The target is a DUF2188 domain-containing protein, or possibly one domain of it: MSIRSLAKNLPADPDKAGWVLGWGVLRDRYPWHFVDVFADQTTARAEAQRRGAGYVVEFGSHRLGSDEFVCGVTPPEG

The starting antibody Fv, with heavy (H:) and light (L:) chains each numbered sequentially, is: VH: EVQLQQSGADLVKPGASVKLSCTASGFTVTDVDMHWVKQRPEQGLEWIGRINAKPNRIKYDPKFQGKATITTDTSSNTAYLQLSSLTSEDTAVYYCASTDEDTGDFIAYWGQGTSVTVSS VL: DIQMTQSPASLSASVGETVTITCRASGNVRNRLAWYQQKQGKSPQLLVYSASNLADGVPSRFSGSGSGTQYSLKINSLQPEDFGSYYCQHLYSDPDTFGGGTKLEIK

The predicted pose of the binder on its target:
Amino acid sequence: MSIRSLAKNLPADPDKAGWVLGWGVLRDRYPWHFVDVFADQTTARAEAQRRGAGYVVEFGSHRLGSDEFVCGVTPPEG
Amino acid sequence: EVQLQQSGADLVKPGASVKLSCTASGFTVTDVDMHWVKQRPEQGLEWIGRINAKPNRIKYDPKFQGKATITTDTSSNTAYLQLSSLTSEDTAVYYCASTDEDTGDFIAYWGQGTSVTVSS
Amino acid sequence: DIQMTQSPASLSASVGETVTITCRASGNVRNRLAWYQQKQGKSPQLLVYSASNLADGVPSRFSGSGSGTQYSLKINSLQPEDFGSYYCQHLYSDPDTFGGGTKLEIK
Repeated sequence: MSIRSLAKNLPADPDKAGWVLGWGVLRDRYPWHFVDVFADQTTARAEAQRRGAGYVVEFGSHRLGSDEFVCGVTPPEG
Repeated sequence: EVQLQQSGADLVKPGASVKLSCTASGFTVTDVDMHWVKQRPEQGLEWIGRINAKPNRIKYDPKFQGKATITTDTSSNTAYLQLSSLTSEDTAVYYCASTDEDTGDFIAYWGQGTSVTVSS
Repeated sequence: DIQMTQSPASLSASVGETVTITCRASGNVRNRLAWYQQKQGKSPQLLVYSASNLADGVPSRFSGSGSGTQYSLKINSLQPEDFGSYYCQHLYSDPDTFGGGTKLEIK
């Protein structure tokens, strides 16, 4: 499990019980890899930059305690 | 031993759609990124997009959004490129290509290309 | 989007000469750059990946170099089989754009 449990303070996903919304950092090329989810876009961008090529930031829904992340959620204004 | 075998040439009418196939042997399409590349007659290479079949993530060049649809069928180890609303600008050779373990994110293998001719 | 400007667009050279082809990226691609050779009527073939790593089977007279926004492919002691078209491509961020190509012709 490469997912951090510190994401539990994020807002709940209203459509998915047990899921939270946030800025996910993931590797978007083979091999796919979910790193973590962040409340703050700037923090997520810094983490993606630190990891290098293939790592991107997408806003989405994350199942706590797993490596599951679903992209394509509209981020809050900010 | 590694091969990307593409479907045969197509002659199609404007406004139609075509679906090109690219069957891999020597590796599994879920273990690589598959790319599609366009080359118009006597022109350069244009990147269309890529697909990571697991977990089925697809990226397109914005120029091909709405024109191209990339899919895979993991049971037949085949990638597909569908082109819609064809015009003469779509007349080209279309290549599929794959990464491999040694080169990582970089394209290592190319198919033989499929020629699509859109006749007016 | 990162654009790749490749130069020259065409180049004439004799067997035995050394040539250099360049690609300039509109933003830092962090060595995520590949070079391909395409002979007339054939599919492209990988020459160099990660800016400077030769693909398997590529002769040592080929070399890639560069960093940041500027990259080069050098071909020492040209052989008859080296004539054709050459393309760079970055694979740093979407879209994975190609350079415009360089047609290398025999003088």

All structures and binding effects here are predicted by computation, not measured.

H:Asp33 rests against the target's Arg29 and Tyr30 and hydrogen-bonds to the Tyr30 backbone, while L:Leu91 grazes Arg29. Is there a binding penalty from H:D33S with L:L91F? Yes, a penalty is predicted, so the start remains the working design. The variant has no reliable pose, and either mutation could be responsible.

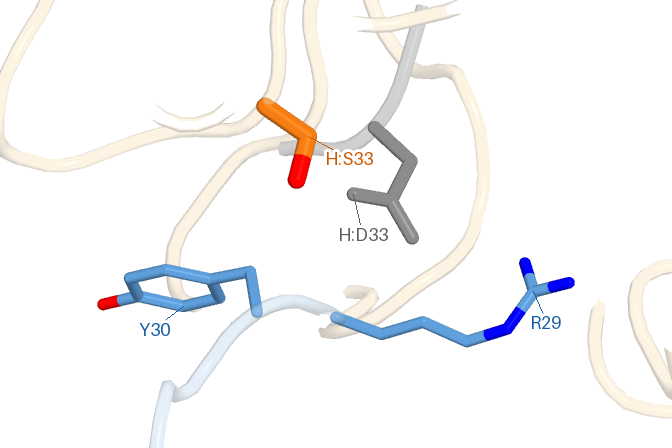
H:D33S beside target Arg29 and Tyr30, with the old side chain gray, the new one orange and target residues blue. Only one of the repeated predictions is pictured each time, with dashes for its possible hydrogen bonds; some don't hold up in repeat predictions, and the text doesn't count them.

H:Arg50 forms a salt bridge and a backbone hydrogen bond with target Asp28, and lies against Arg29 despite their like charges. Does a variant with H:R50L and L:L91Y bind more tightly than the working design? No, it is predicted to bind less tightly. No convincing pose emerges, perhaps because leucine offers nothing to either charged neighbor.

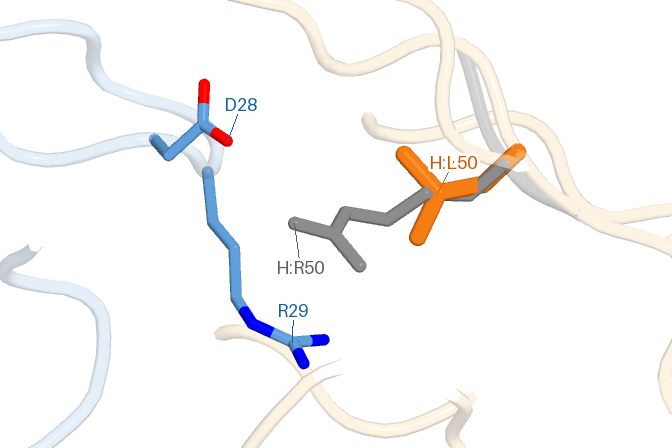
H:R50L near target Asp28 and Arg29, overlaid on the earlier pose.

The next trial returns to H:Asp33 and L:Leu91, both beside target Arg29. Would H:D33E with L:L91P make binding weaker or stronger? Weaker, most likely, and the modelled pose is uncertain. Glutamate keeps the charge but may be too long, or proline may distort CDR-L3.

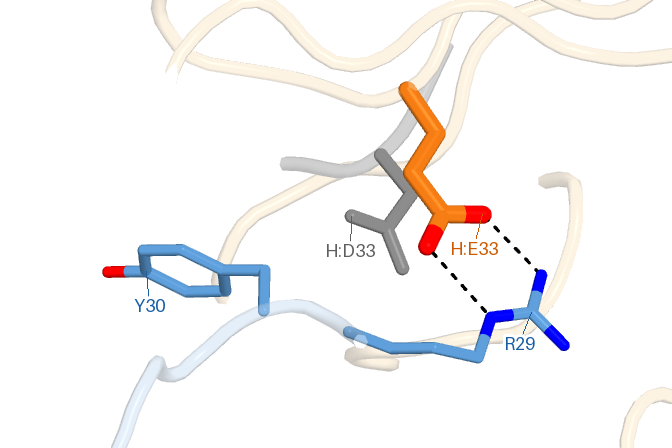
H:D33E beside target Arg29 and Tyr30.

H:D31I replaces an aspartate that brushes target Tyr30, and H:R50D reverses the charge facing Asp28 and Arg29. Is this a gain or a loss for predicted binding? Seemingly a wash, and neither mutation is kept. H:Ile31 makes no lasting contact, while H:Asp50 forms a salt bridge with Arg29. The pose shifts, H:Asp33 loses its contacts, and H:Pro55 and H:Arg57 reach target Cys71. With opposite charges side by side on the target, H:50 can apparently pair with either.

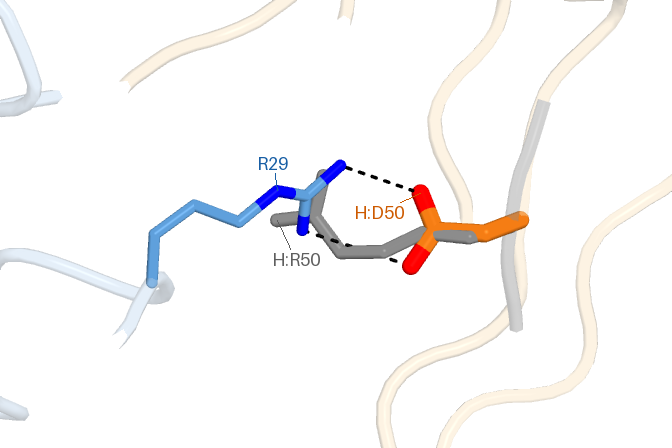
H:R50D near target Arg29, with the old binder overlaid on the new pose.

H:R50Q removes the charge paired with target Asp28, and L:Y92L replaces a tyrosine that lightly touches Arg29 and Ala53. Would they help or hurt the interaction? They are predicted to hurt, leaving no dependable pose. Glutamine can hydrogen-bond, but that may be a poor substitute for a salt bridge.

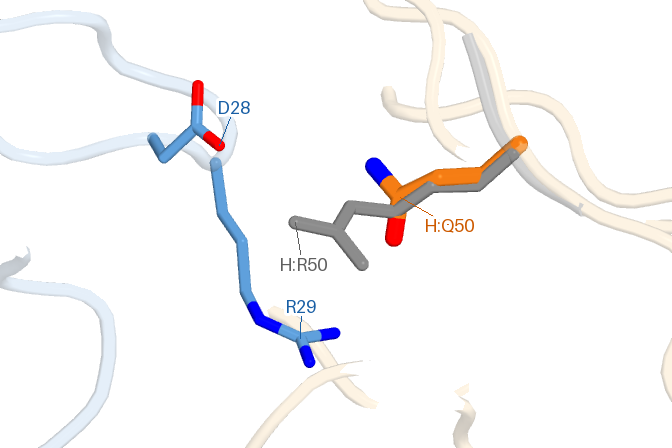
H:R50Q near target Asp28 and Arg29, overlaid on the earlier pose.

H:R50P also removes the partner of Asp28, while H:P55G replaces a proline resting on target Trp32. How do they affect the thermodynamic favorability of binding? It is computed to go down, and the pose becomes uncertain. Besides giving up contacts, moving prolines in and out may reshape CDR-H2.

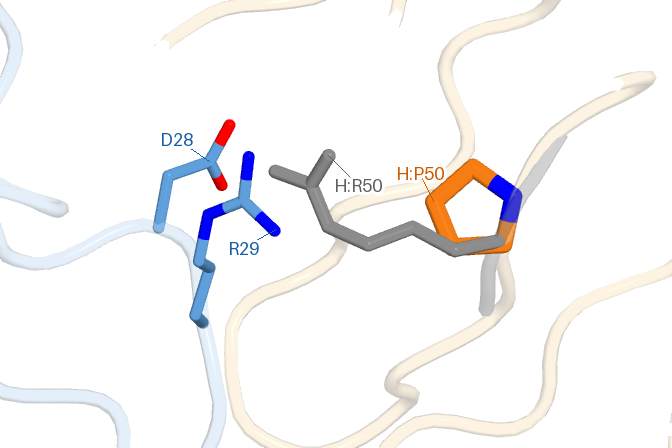
H:R50P near target Asp28 and Arg29, overlaid on the earlier pose.

L:Asp96 forms a salt bridge with target Arg29, which L:Tyr92 only skims. Any penalty from L:Y92E with L:D96Y? Yes, the prediction shows one, with no trustworthy pose. An acid at L:92 may not reach the same spot, or tyrosine may crowd L:96.

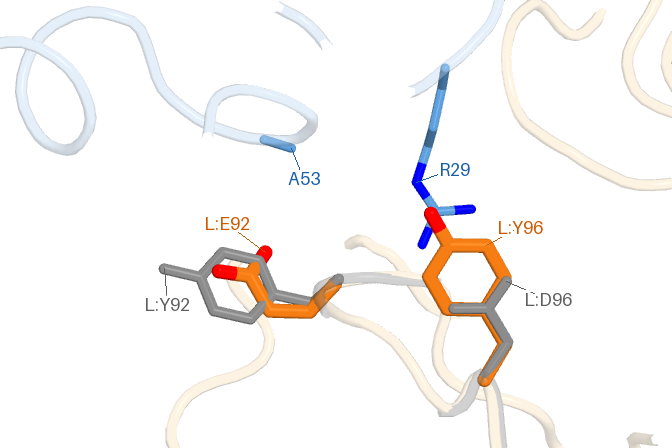
L:Y92E and L:D96Y near target Arg29 and Ala53, overlaid on the earlier pose.

H:R50P now comes with L:S93D, at a serine on the fringe of target Arg29. Does this variant bind more tightly than the working design? No, weaker binding is expected, again without a clear pose. Every variant with an uncharged H:50 has fared this way, which suggests that charge matters there, although each carries a second mutation.

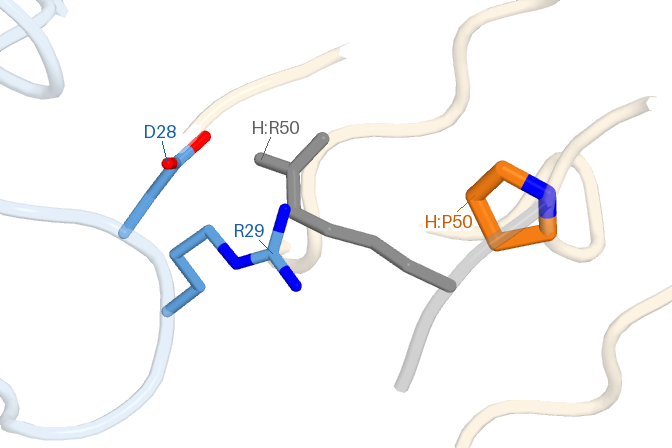
H:R50P near target Asp28 and Arg29.

L:L91Y enlarges a residue at the edge of Arg29, and L:D96G removes a salt bridge to it. Would binding be weaker or stronger? Probably neither; the prediction is roughly equal, and the working design stays. L:Tyr91 still only grazes Arg29, L:Gly96 makes no stable contact, and H:Asp31 replaces H:Asp33 in packing against Tyr30. The lost bridge seems dispensable here, perhaps because L:Asp94 also pairs with Arg29. Tolerance of L:Tyr91 also points toward H:R50L as the problem in their earlier pairing.

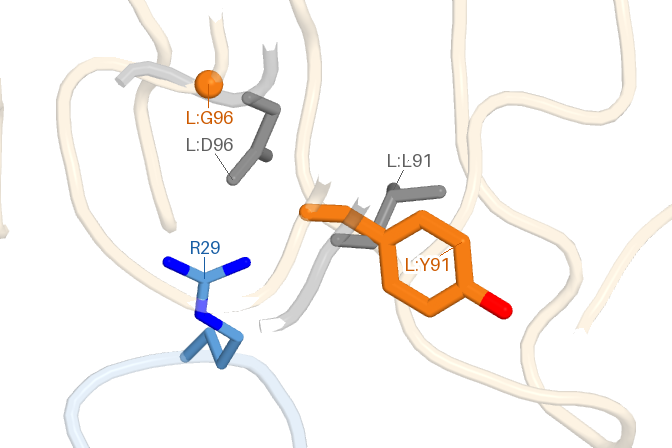
L:L91Y and L:D96G near target Arg29.

H:Asp105 forms a salt bridge with target Arg27 and lies against Arg29. Is H:D105P, together with L:Y92L at the edge of Arg29 and Ala53, a gain or a loss? Seemingly a gain in predicted binding, and this becomes the working design. H:Pro105 gives up the bridge but stays against Arg29, which L:Leu92 just brushes. Elsewhere, H:Lys54 meets Trp32, H:Thr99 meets Tyr30, and H:Pro55 forms a backbone-to-backbone hydrogen bond with Cys71. Proline may stiffen CDR-H3 in a useful shape, but the two mutations cannot be credited separately.

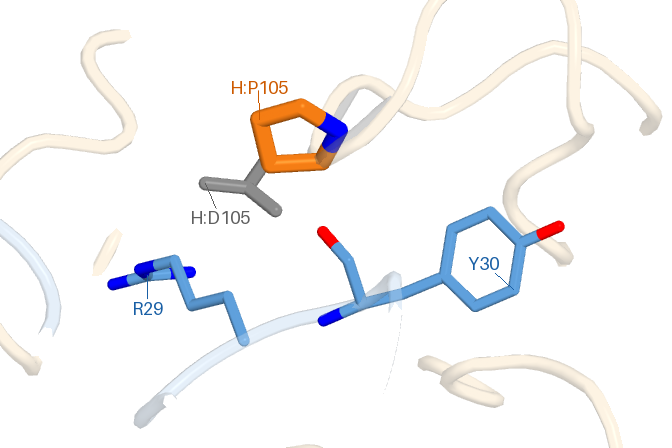
H:D105P near target Arg29 and Tyr30, with the old binder overlaid on the new pose.

H:Pro55 now sits against target Leu26 and Trp32, and L:Arg32 lightly touches Ala53. Would H:P55F with L:R32E help or hurt? The pair is predicted to hurt and is dropped. H:Phe55 keeps the proline's contacts and adds Asp28, while L:Glu32 has no consistent partner. The contacts hardly explain the loss, though the light-chain charge reversal is a plausible cause.

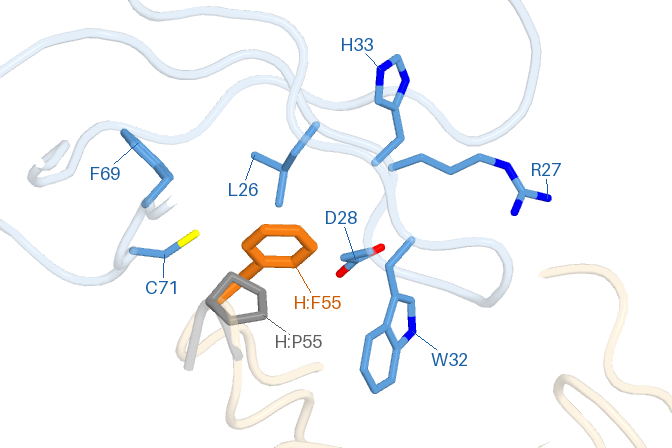
H:P55F among target Leu26, Asp28, Trp32 and Cys71.

H:Thr99 lies against target Tyr30, and H:Glu101 skims it. How do H:T99R and H:E101Y affect the favorability of binding? It falls sharply in the prediction, and no reliable pose remains. The larger side chains may crowd Tyr30, and the added positive charge may suit this arginine-rich site poorly.

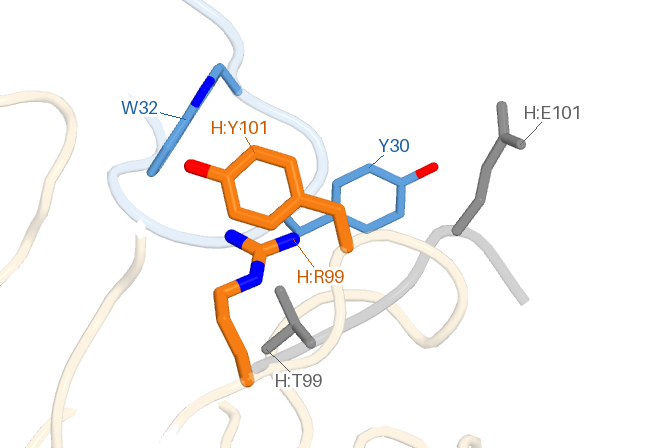
H:T99R and H:E101Y near target Tyr30 and Trp32.

H:Asp33 still touches target Tyr30 and bonds to its backbone, while L:Leu92 grazes Arg29. Any penalty from H:D33E with L:L92V? Yes, a large one is predicted, with no settled pose. Every replacement of H:Asp33 has accompanied a loss, hinting that its size and charge suit this spot, though none is tested alone.

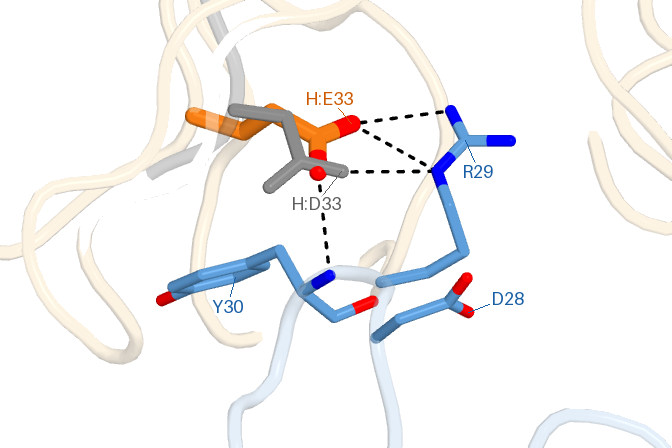
H:D33E near target Asp28, Arg29 and Tyr30.

H:P55F, at the proline against Leu26 and Trp32, is now paired with L:V29I, at a valine with no regular target contact. Does this variant bind more tightly than the working design? Yes, it is predicted to bind far more tightly, and it becomes the working design.

H:Phe55 lies against Leu26, Asp28 and Trp32 and keeps the backbone bond to Cys71. H:Asn52 gains packing and a backbone hydrogen bond with Asp28, and H:Asn56 bonds to the Cys71 backbone. Meanwhile, H:Asp33 lets go of Tyr30, and H:Arg50 loses its bond to the Asp28 backbone. A broad aromatic ring plausibly suits the hydrophobic Leu26 and Trp32, while L:Ile29, still out of contact, may act indirectly. Since H:P55F loses alongside L:R32E, the accompanying mutation evidently matters.

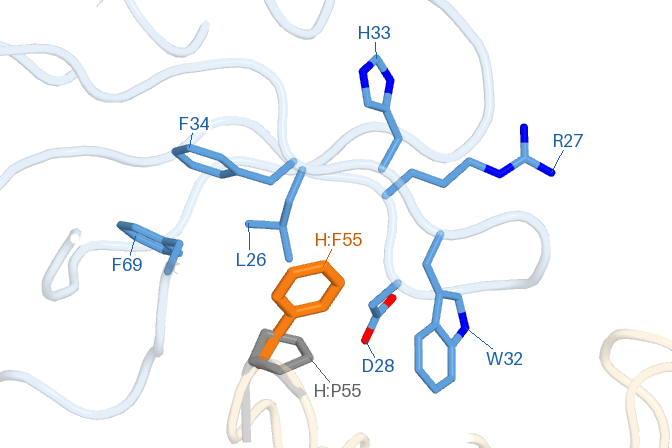
H:P55F among target Leu26, Asp28 and Trp32.

H:N56S shortens the asparagine bonded to the target's Cys71 backbone, and L:L92Y restores tyrosine at the edge of Arg29. Would binding be weaker or stronger? Far weaker, by the prediction, so neither is kept. H:Ser56 merely brushes Val70 and Cys71, H:Asn52 no longer packs against Asp28, and L:Tyr92 still only grazes Arg29. Serine is probably too short for the hydrogen bond, although the tyrosine may share the blame.

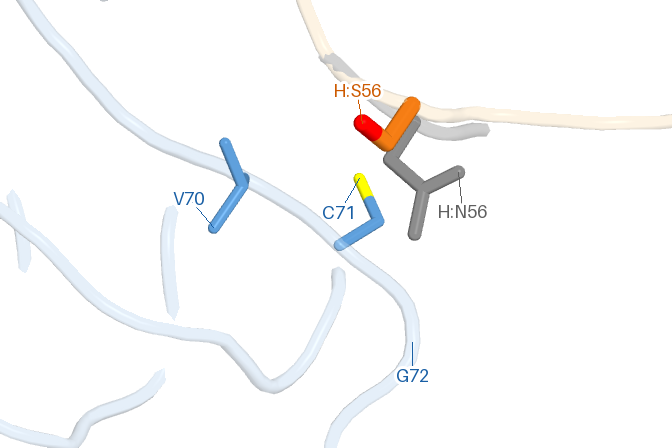
H:N56S near target Val70, Cys71 and Gly72.

The best design carries H:P55F, H:D105P, L:V29I and L:Y92L, and is predicted to bind far better than the start, with a confidently modelled interface: VH: EVQLQQSGADLVKPGASVKLSCTASGFTVTDVDMHWVKQRPEQGLEWIGRINAKFNRIKYDPKFQGKATITTDTSSNTAYLQLSSLTSEDTAVYYCASTDEDTGPFIAYWGQGTSVTVSS VL: DIQMTQSPASLSASVGETVTITCRASGNIRNRLAWYQQKQGKSPQLLVYSASNLADGVPSRFSGSGSGTQYSLKINSLQPEDFGSYYCQHLLSDPDTFGGGTKLEIK

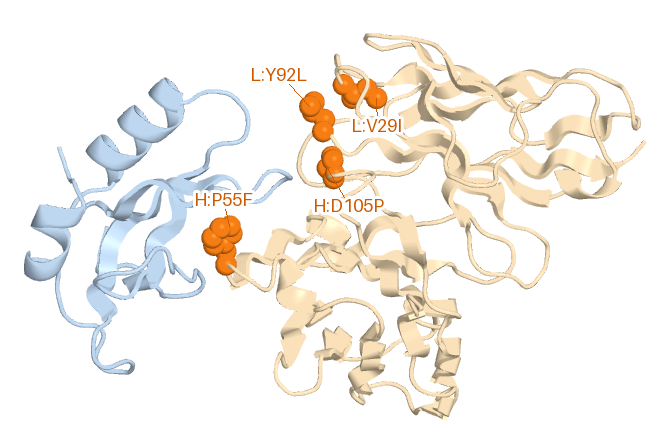
The final complex, with the target pale blue, the binder pale orange and side chains that differ from the start as orange spheres.

The predictions favor an interface carried mainly by CDR-H2. They place an aromatic ring at H:55 against target Leu26 and Trp32, with H:Lys54 also on Trp32, and asparagines at H:52 and H:56 bonded to the backbones of Asp28 and Cys71. H:Arg50 and H:Arg57 supply positive charge for Asp28, and H:Arg57 also pairs with Glu58. In CDR-L3, L:Asp94 and L:Asp96 meet target Arg29, though the second seems less essential. Proline at H:105 with leucine at L:92 is favored, as is isoleucine at L:29 alongside H:Phe55.

The predictions argue against an uncharged H:50, replacing H:Asp33, shortening H:Asn56, bulky residues at H:99 and H:101, and an acid at L:32. Because all mutations come in pairs, these preferences are inferences from combinations.